Researcher: The target is a DUF6894 domain-containing protein from Methylobacterium.

Target sequence: MGARRYRFHCTDGRDAVFDLSGRLVQRERDLRGFAEQAARALMRGGDAHDAWVGWAVDVYDPLGRRRMTLPFADVPREGR

Starting antibody Fv, with the heavy (HC) and light (LC) chains each numbered sequentially: VH: QVQLQQSGAELVRPGTSVKVSCKASGYTFTDYAMEWIKQRPGQGLEWIGVIYTDSGRANYNEKFRVKATLTADKSSSTAYMQLSSLTSDDSAVYFCARYDGDYWGQGTLVTVSA VL: DIVMTQAAPSVPVTPGESVSISCRSSKSLLISEFFNEFFWFLQRPGQSPQVLIYRVSKRYSGVPDRFSGSGSGTAFTLRISRVEAEDVGVYYCMQNMFLPFTFGSGTRLEIK

Computed backbone of the complex, before any changes:
Amino acid sequence: MGARRYRFHCTDGRDAVFDLSGRLVQRERDLRGFAEQAARALMRGGDAHDAWVGWAVDVYDPLGRRRMTLPFADVPREGR
Amino acid sequence: QVQLQQSGAELVRPGTSVKVSCKASGYTFTDYAMEWIKQRPGQGLEWIGVIYTDSGRANYNEKFRVKATLTADKSSSTAYMQLSSLTSDDSAVYFCARYDGDYWGQGTLVTVSA
Amino acid sequence: DIVMTQAAPSVPVTPGESVSISCRSSKSLLISEFFNEFFWFLQRPGQSPQVLIYRVSKRYSGVPDRFSGSGSGTAFTLRISRVEAEDVGVYYCMQNMFLPFTFGSGTRLEIK
Repeated sequence: MGARRYRFHCTDGRDAVFDLSGRLVQRERDLRGFAEQAARALMRGGDAHDAWVGWAVDVYDPLGRRRMTLPFADVPREGR
Repeated sequence: QVQLQQSGAELVRPGTSVKVSCKASGYTFTDYAMEWIKQRPGQGLEWIGVIYTDSGRANYNEKFRVKATLTADKSSSTAYMQLSSLTSDDSAVYFCARYDGDYWGQGTLVTVSA
Repeated sequence: DIVMTQAAPSVPVTPGESVSISCRSSKSLLISEFFNEFFWFLQRPGQSPQVLIYRVSKRYSGVPDRFSGSGSGTAFTLRISRVEAEDVGVYYCMQNMFLPFTFGSGTRLEIK
């Protein structure tokens, strides 16, 4: 079908950083790449690595269903 | 042309509820979240919450979590905010605003008076 | 909650002058290309707020180029060059990323 709008909210269950506008994503297999970008954006701009213990990217589809969860711990640093 | 048209002023008694509407036109309603903001006379702005118009999910400022309920009707392109158990502290102008803050409704004055 | 502080509650200005309005957050907003939902609004008397700047530094369509925004971390600035009489009103910063979303305390621009 066409691109769908997904939202990439980051949270540790207590605090959250929200992606209100979302991203247009053509294929569901591309979600991981966007989720990694979101996680890296926070980890690069934030405190030491232990500040992000328990944080994950929760990816929501247009219907509000969670399609994936990517722990920050599973994100390769610097996207290479 | 994008427009957010809010329902008219409300004069209500304490302990009652009120439902404010925000009718969107000029864009695809489900493409943007809708935010609600409170402003007491002569005072600053308080964020109440946001509704994701595509899913119907909402996030609230904890201060308003019991006070406000946000809903959306995709078929009429209308967002709603219900305020419950009204007190004089709820007297304010309430705005809806499309996410990005680029379009605001004209505001709805709610006056809670004994 | 992230407290957004505008240290000057009012700023008197002579038309034609340039002014800066400051907004400081109680913790870093972690501005990045992915997360940068920081705004400046103007509320003229009796009106709804209107957006001037989004994503820290981008002017909204129709906003004159004498308005500019900048900042990162905890410190953000709205600069208005060559202030005009129509610029009077209250200026608010807002962060739209960390729940709950919060507005600054407001800075009233006044013609002296």

Modeller: All structures and outcomes here are computed, and none has been confirmed by experiment.

Researcher: What does LC F34W+F98W do?

Modeller: Predicted affinity is much higher, and this candidate becomes the reference. In CDR-L1, W34 keeps contact with the target's F8, R23, Q37 and A38, trading D19 for the helix residues F34 and A41. In CDR-L3, W98 adds target W55 to its contact with V17. Larger rings plausibly cover more hydrophobic surface, though neither swap can be credited alone.

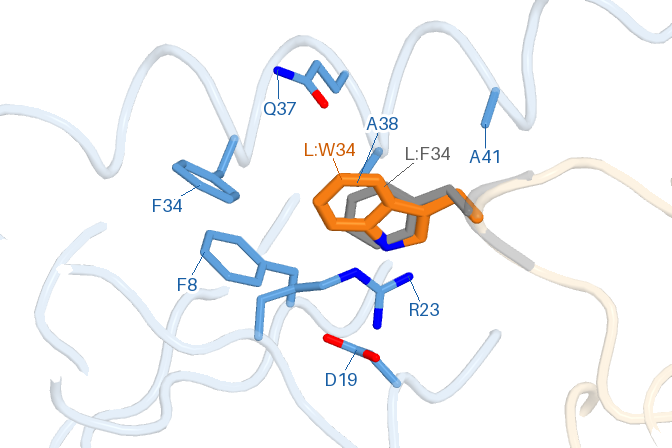
LC F34W is shown near target F8, R23, F34 and A41, with the old side chain gray, the new one orange and the target blue. Throughout, dashed lines are the polar contacts of just the one model drawn; the text follows the consensus of the predictions, so the two can differ.

Researcher: And HC Y99I with LC S32I+W34F+W98Q?

Modeller: It ranks far worse, with no reliable pose. Both new tryptophans go, as does the CDR-H3 tyrosine lying against target L20 and S21. Lost aromatic packing may be responsible.

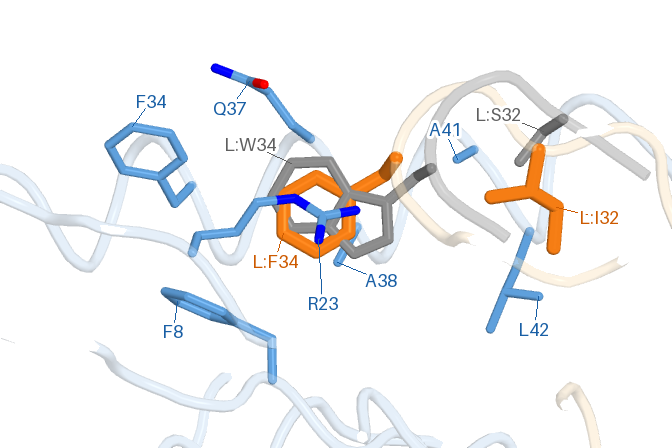
LC W34F+S32I is shown with target F8, R23, A41 and L42.

Researcher: How about HC N59I with LC N96V?

Modeller: The ranking hardly moves, so the reference stays. HC I59 in CDR-H2 rests on target F18 as the asparagine does, and LC 96 only grazes the target with either side chain.

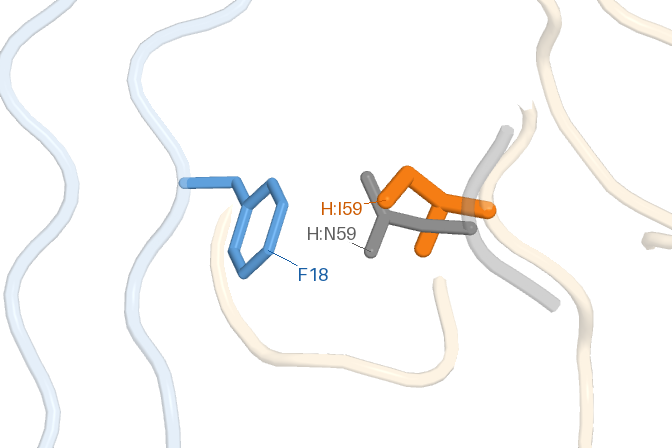
HC N59I is shown beside target F18.

Researcher: What comes of HC D54L with LC L99F?

Modeller: Predicted affinity is about the same, and neither swap is kept. HC 54 exchanges a salt bridge to target R7 for packing against P62 and L63, which may compensate. LC F99 keeps the leucine's contact with target F18 and its backbone hydrogen bond to A16.

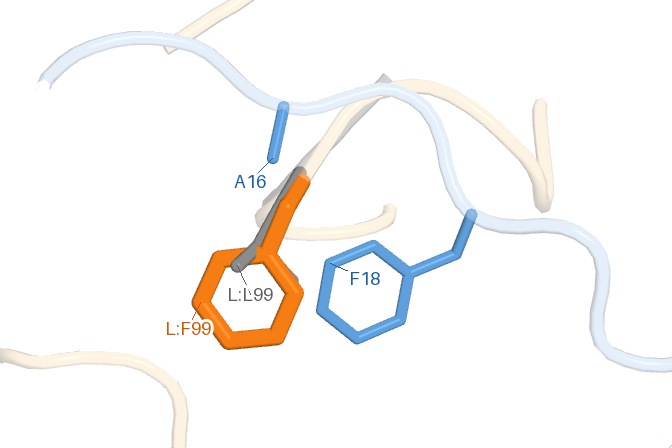
LC L99F is shown with target A16 and F18.

Researcher: What about LC I31R?

Modeller: The modelled interface deteriorates sharply, and no dependable pose emerges. This CDR-L1 isoleucine has no consistent target contact, so the contacts don't explain it.

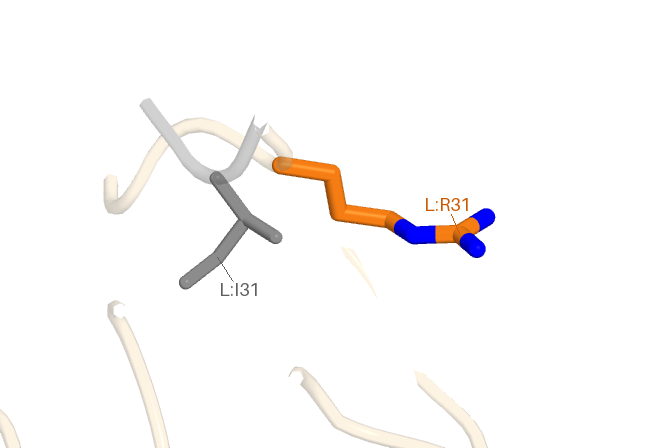
LC I31R is shown, with no target residue close enough to draw.

Researcher: And LC F101Y?

Modeller: It is expected to be a much weaker binder, again without a settled pose. LC F101 in CDR-L3 sits against target F18 and L20. The swap adds only a hydroxyl, which suggests a snug, nonpolar site.

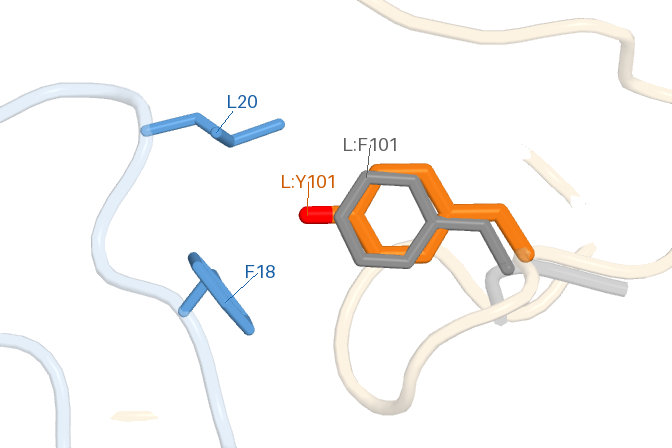
LC F101Y is shown with target F18 and L20.

Researcher: How does HC D54F+N59A fare?

Modeller: It ranks level with the reference and is set aside. HC F54 gives up the salt bridge to target R7 and meets L63, while even alanine at HC 59 reaches target F18. Both positions appear tolerant.

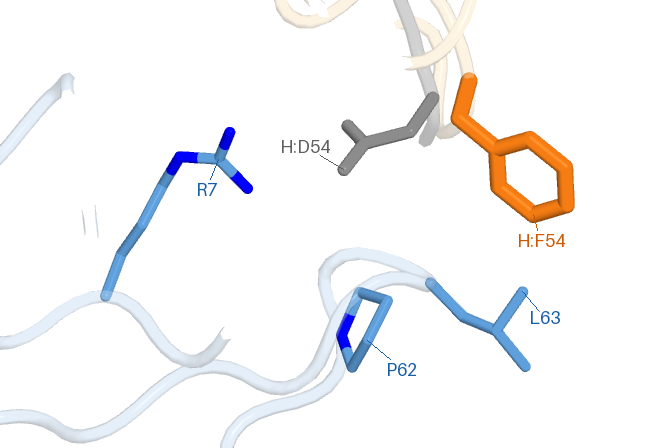
HC D54F is shown with target R7, P62 and L63.

Researcher: What happens with HC Y52F+N59L and LC K27R+L30V?

Modeller: The modelled interface improves, making this the reference. In CDR-H2, F52 stays on target R7 and L20 and packs against H9 instead of hydrogen bonding to it, while L59 stays on target F18. In CDR-L1, V30 retains the leucine's contacts with target L42, G45 and W52, and R27 forms a salt bridge with target D15, which the lysine only brushes. HC D31 also pairs with target R5, and HC S55 gains a backbone hydrogen bond to target P62. The new charge pairs may help, but no swap is isolated.

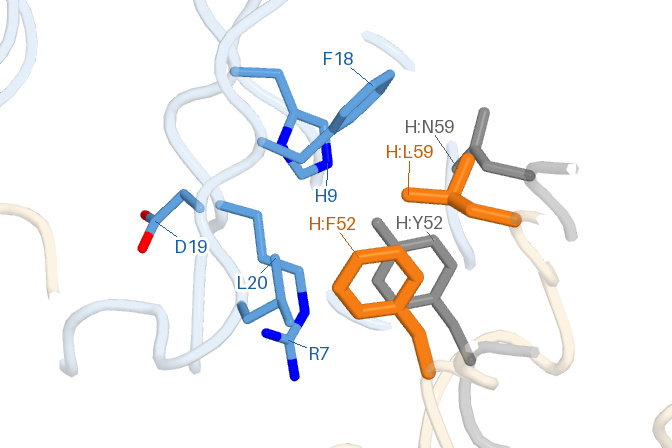
HC Y52F+N59L is shown with target R7, H9, F18 and L20.

Researcher: And HC D54L with LC S32L+W34F+K58N?

Modeller: These swaps are expected to reduce affinity greatly. LC L32 adds target L42 to its contact with A41, but LC 34 lets go of target F34, and the salt bridges to target R5 and R7 both disappear. LC 58 stays clear of the target. The losses may add up.

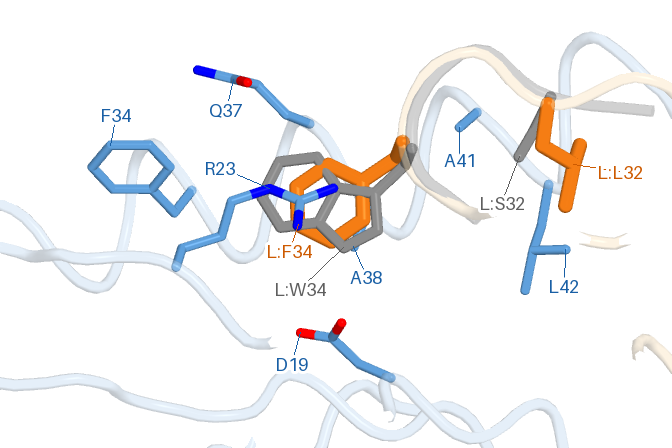
LC W34F+S32L is shown with target R23, F34, A41 and L42.

Researcher: What does LC F101W do?

Modeller: Predicted affinity is far lower. The tryptophan touches target F18 as well as L20, where the reference's phenylalanine packs only against L20, yet HC S55 loses its hydrogen bond to target P62. As with tyrosine, I infer that a bigger, more polar ring fits poorly.

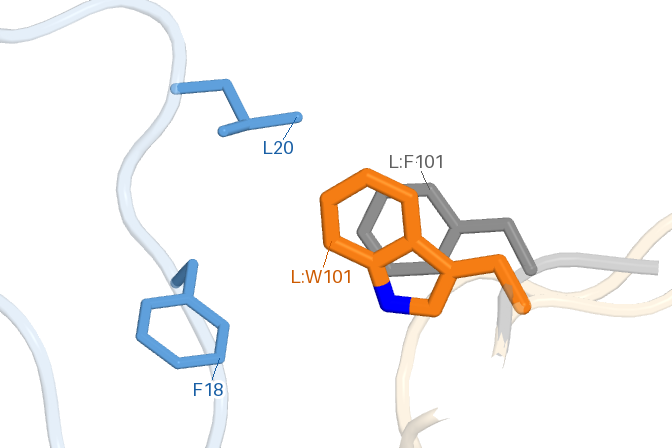
LC F101W is shown with target F18 and L20.

Researcher: How about HC A33Y+Y99L with LC W34L+F35I?

Modeller: This candidate ranks far worse and has no trustworthy pose. Three contacting rings go, including LC F35, which spans target C10, V17, F18, D19, A38 and L42. Aliphatic replacements may not fill that space, and HC Y33 might crowd target L20.

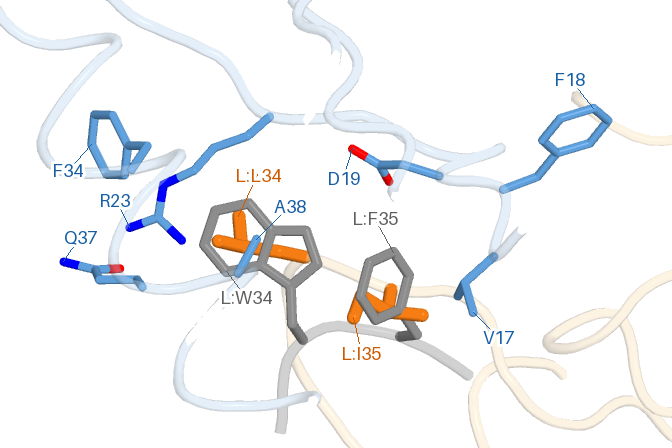
LC W34L+F35I is shown with target V17, F18, R23 and A38.

Researcher: And LC V30K+F35N+L99W+F101M?

Modeller: The modelled interface deteriorates badly, and the pose shifts. LC K30 leaves the patch at target L42, G45 and W52, while LC N35 merely skims target D19 and R23. LC M101 still meets target L20, and LC W99 gains a hydrogen bond to target D15. Polar side chains probably suit the hydrophobic sites at LC 30 and 35 poorly.

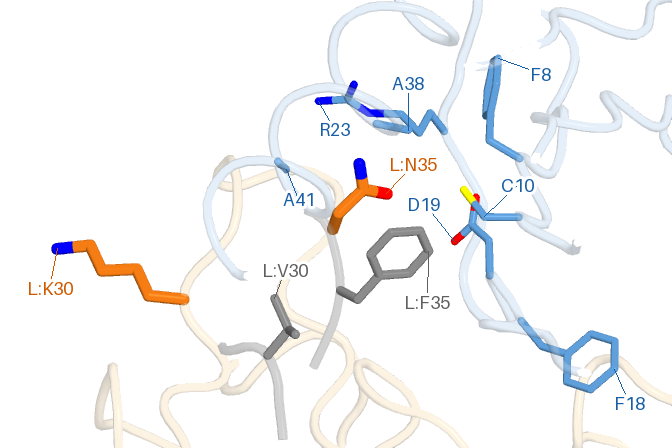
LC F35N+V30K is shown with target C10, F18, D19 and A38.

Researcher: What of HC D54M+Y99L with LC W34L+L99W?

Modeller: A much weaker binder is expected. HC L99 loses the tyrosine's hold on target L20 and S21. LC L34 keeps to the target's helix, dropping F8, R23 and F34, while LC W99 stays on target F18. The salt bridges to target R5 and R7 vanish too. The leucines seem to lack the rings' reach, though the causes can't be separated.

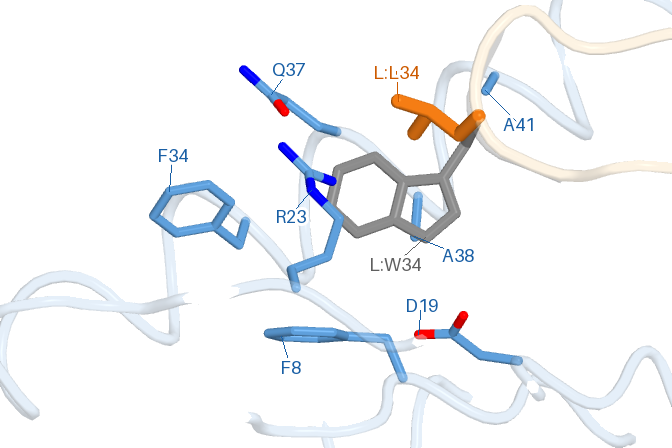
LC W34L is shown with target F8, R23, Q37 and A38.

Researcher: And HC L59N+Y99F with LC S32L+W34F?

Modeller: It ranks far below the reference, with no convincing pose to inspect. HC 99 keeps a ring but loses its hydroxyl, and LC 32 grows beside target A41. Either could matter, as could the two reversions.

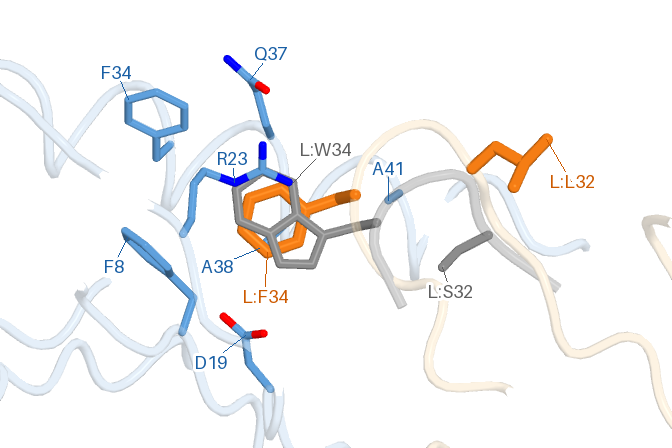
LC W34F+S32L is shown with target F8, R23, A38 and A41.

Researcher: What does LC I31R do on the current reference?

Modeller: Here it is expected to enhance affinity, and it is carried forward. The arginine lightly touches target A41 and G45, where isoleucine has no lasting contact. LC W34 gains a hydrogen bond to target D19, and HC D54 packs against target P62. These contacts don't explain the reversal. The background now differs by four swaps, including neighboring LC L30V, so context may matter, or the prediction may be unstable.

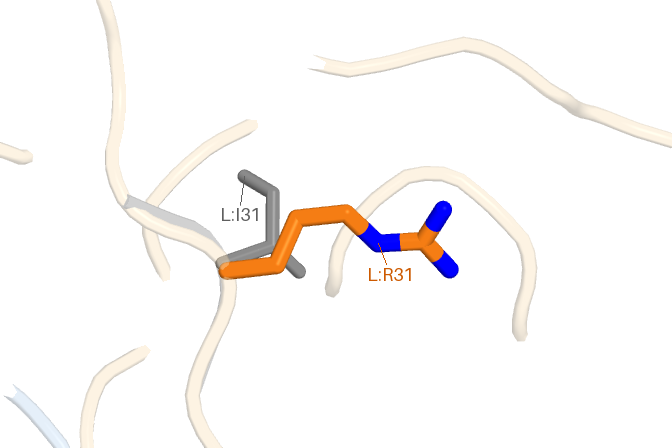
LC I31R is shown, with no target residue within drawing range.

Researcher: How does LC E33D+F101A fare?

Modeller: Predicted affinity falls steeply. LC A101 loses target L20 and scarcely reaches F18, probably leaving a gap. LC 33 in CDR-L1 makes only glancing contacts either way, so I suspect the missing ring, although LC S32 also slips off target A41.

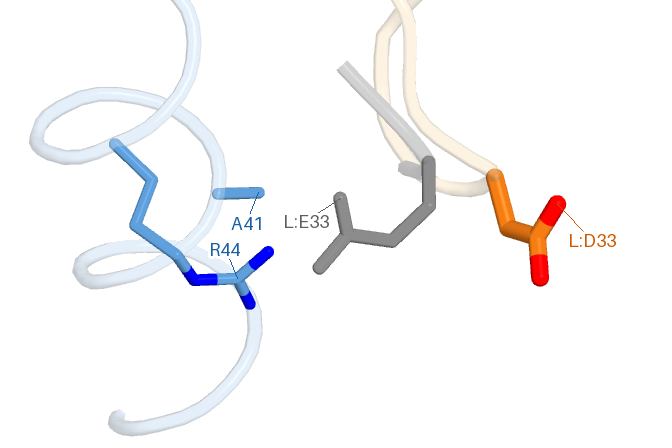
LC E33D is shown with target A41 and R44.

Researcher: And HC D31Y+F52L+Y99P with LC F35L?

Modeller: It ranks far worse, and no firm pose forms. The swaps remove the charge that pairs with target R5 and three rings that pack along its R7 to L20 stretch. Proline could also distort CDR-H3.

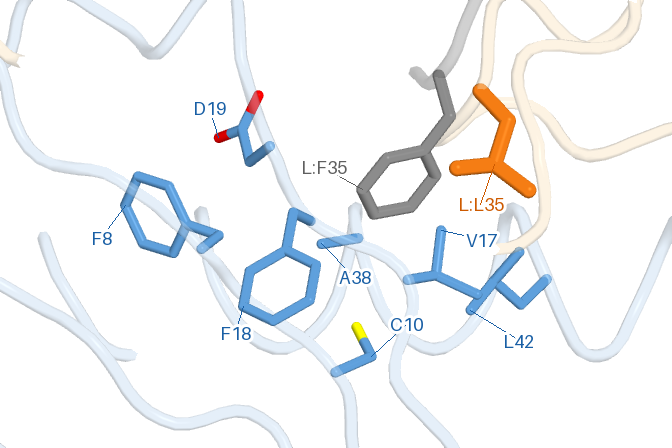
LC F35L is laid onto the reference's pose, with target C10, V17, F18 and L42.

Researcher: What about LC W34F alone?

Modeller: Predicted affinity is essentially unchanged, so the reference keeps its tryptophan. Phenylalanine loses target F34 and the hydrogen bond to D19, but holds F8, R23, Q37 and A38. Either ring seems adequate here. That hints that LC F98W drives the first gain and that other swaps hurt the earlier W34F candidates, though the backgrounds differ.

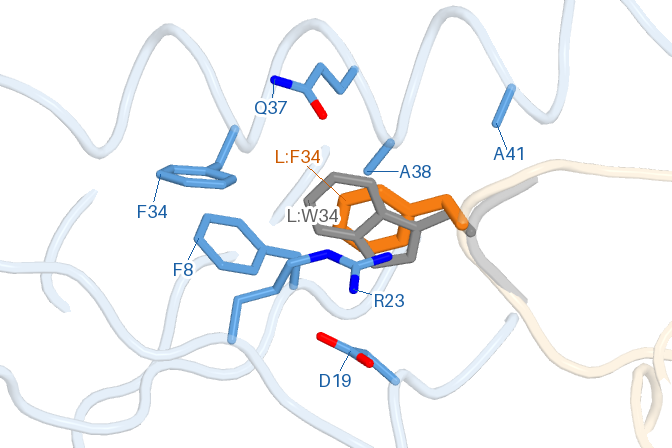
LC W34F is shown with target F8, D19, R23 and F34.

Researcher: Which design is best overall?

Modeller: The one with HC Y52F+N59L and LC K27R+L30V+I31R+F34W+F98W. It ranks far better than the start, with a confidently modelled interface.

Final sequences: VH: QVQLQQSGAELVRPGTSVKVSCKASGYTFTDYAMEWIKQRPGQGLEWIGVIFTDSGRALYNEKFRVKATLTADKSSSTAYMQLSSLTSDDSAVYFCARYDGDYWGQGTLVTVSA VL: DIVMTQAAPSVPVTPGESVSISCRSSRSLVRSEWFNEFFWFLQRPGQSPQVLIYRVSKRYSGVPDRFSGSGSGTAFTLRISRVEAEDVGVYYCMQNMWLPFTFGSGTRLEIK

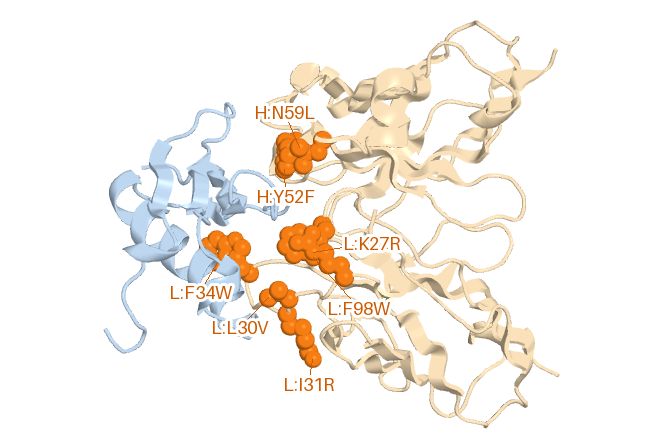
The final complex is shown with the target pale blue, the binder pale orange and the changed side chains as orange spheres.

Researcher: What does this target want from a binder?

Modeller: The predictions favor aromatic cover of the target's V17 to L20 stretch and the nearby helix. The clearest preference is phenylalanine at LC 101, against target L20, where tyrosine and tryptophan each rank far worse. LC 34 accepts tryptophan or phenylalanine. LC F35, LC W98 and HC Y99 look worth keeping, along with a ring at HC 52 and a hydrophobic residue at LC 30, though that evidence comes from combined swaps.

Around this core, the best design pairs HC D31, HC D54 and LC R27 with target R5, R7 and D15, respectively. HC 54 and 59 tolerate variety, and arginine at LC 31 is favored only in the later background. The predictions argue against polar residues on the hydrophobic patches, stripping several rings at once, and enlarging LC S32, which occurs only in poorly ranked combinations.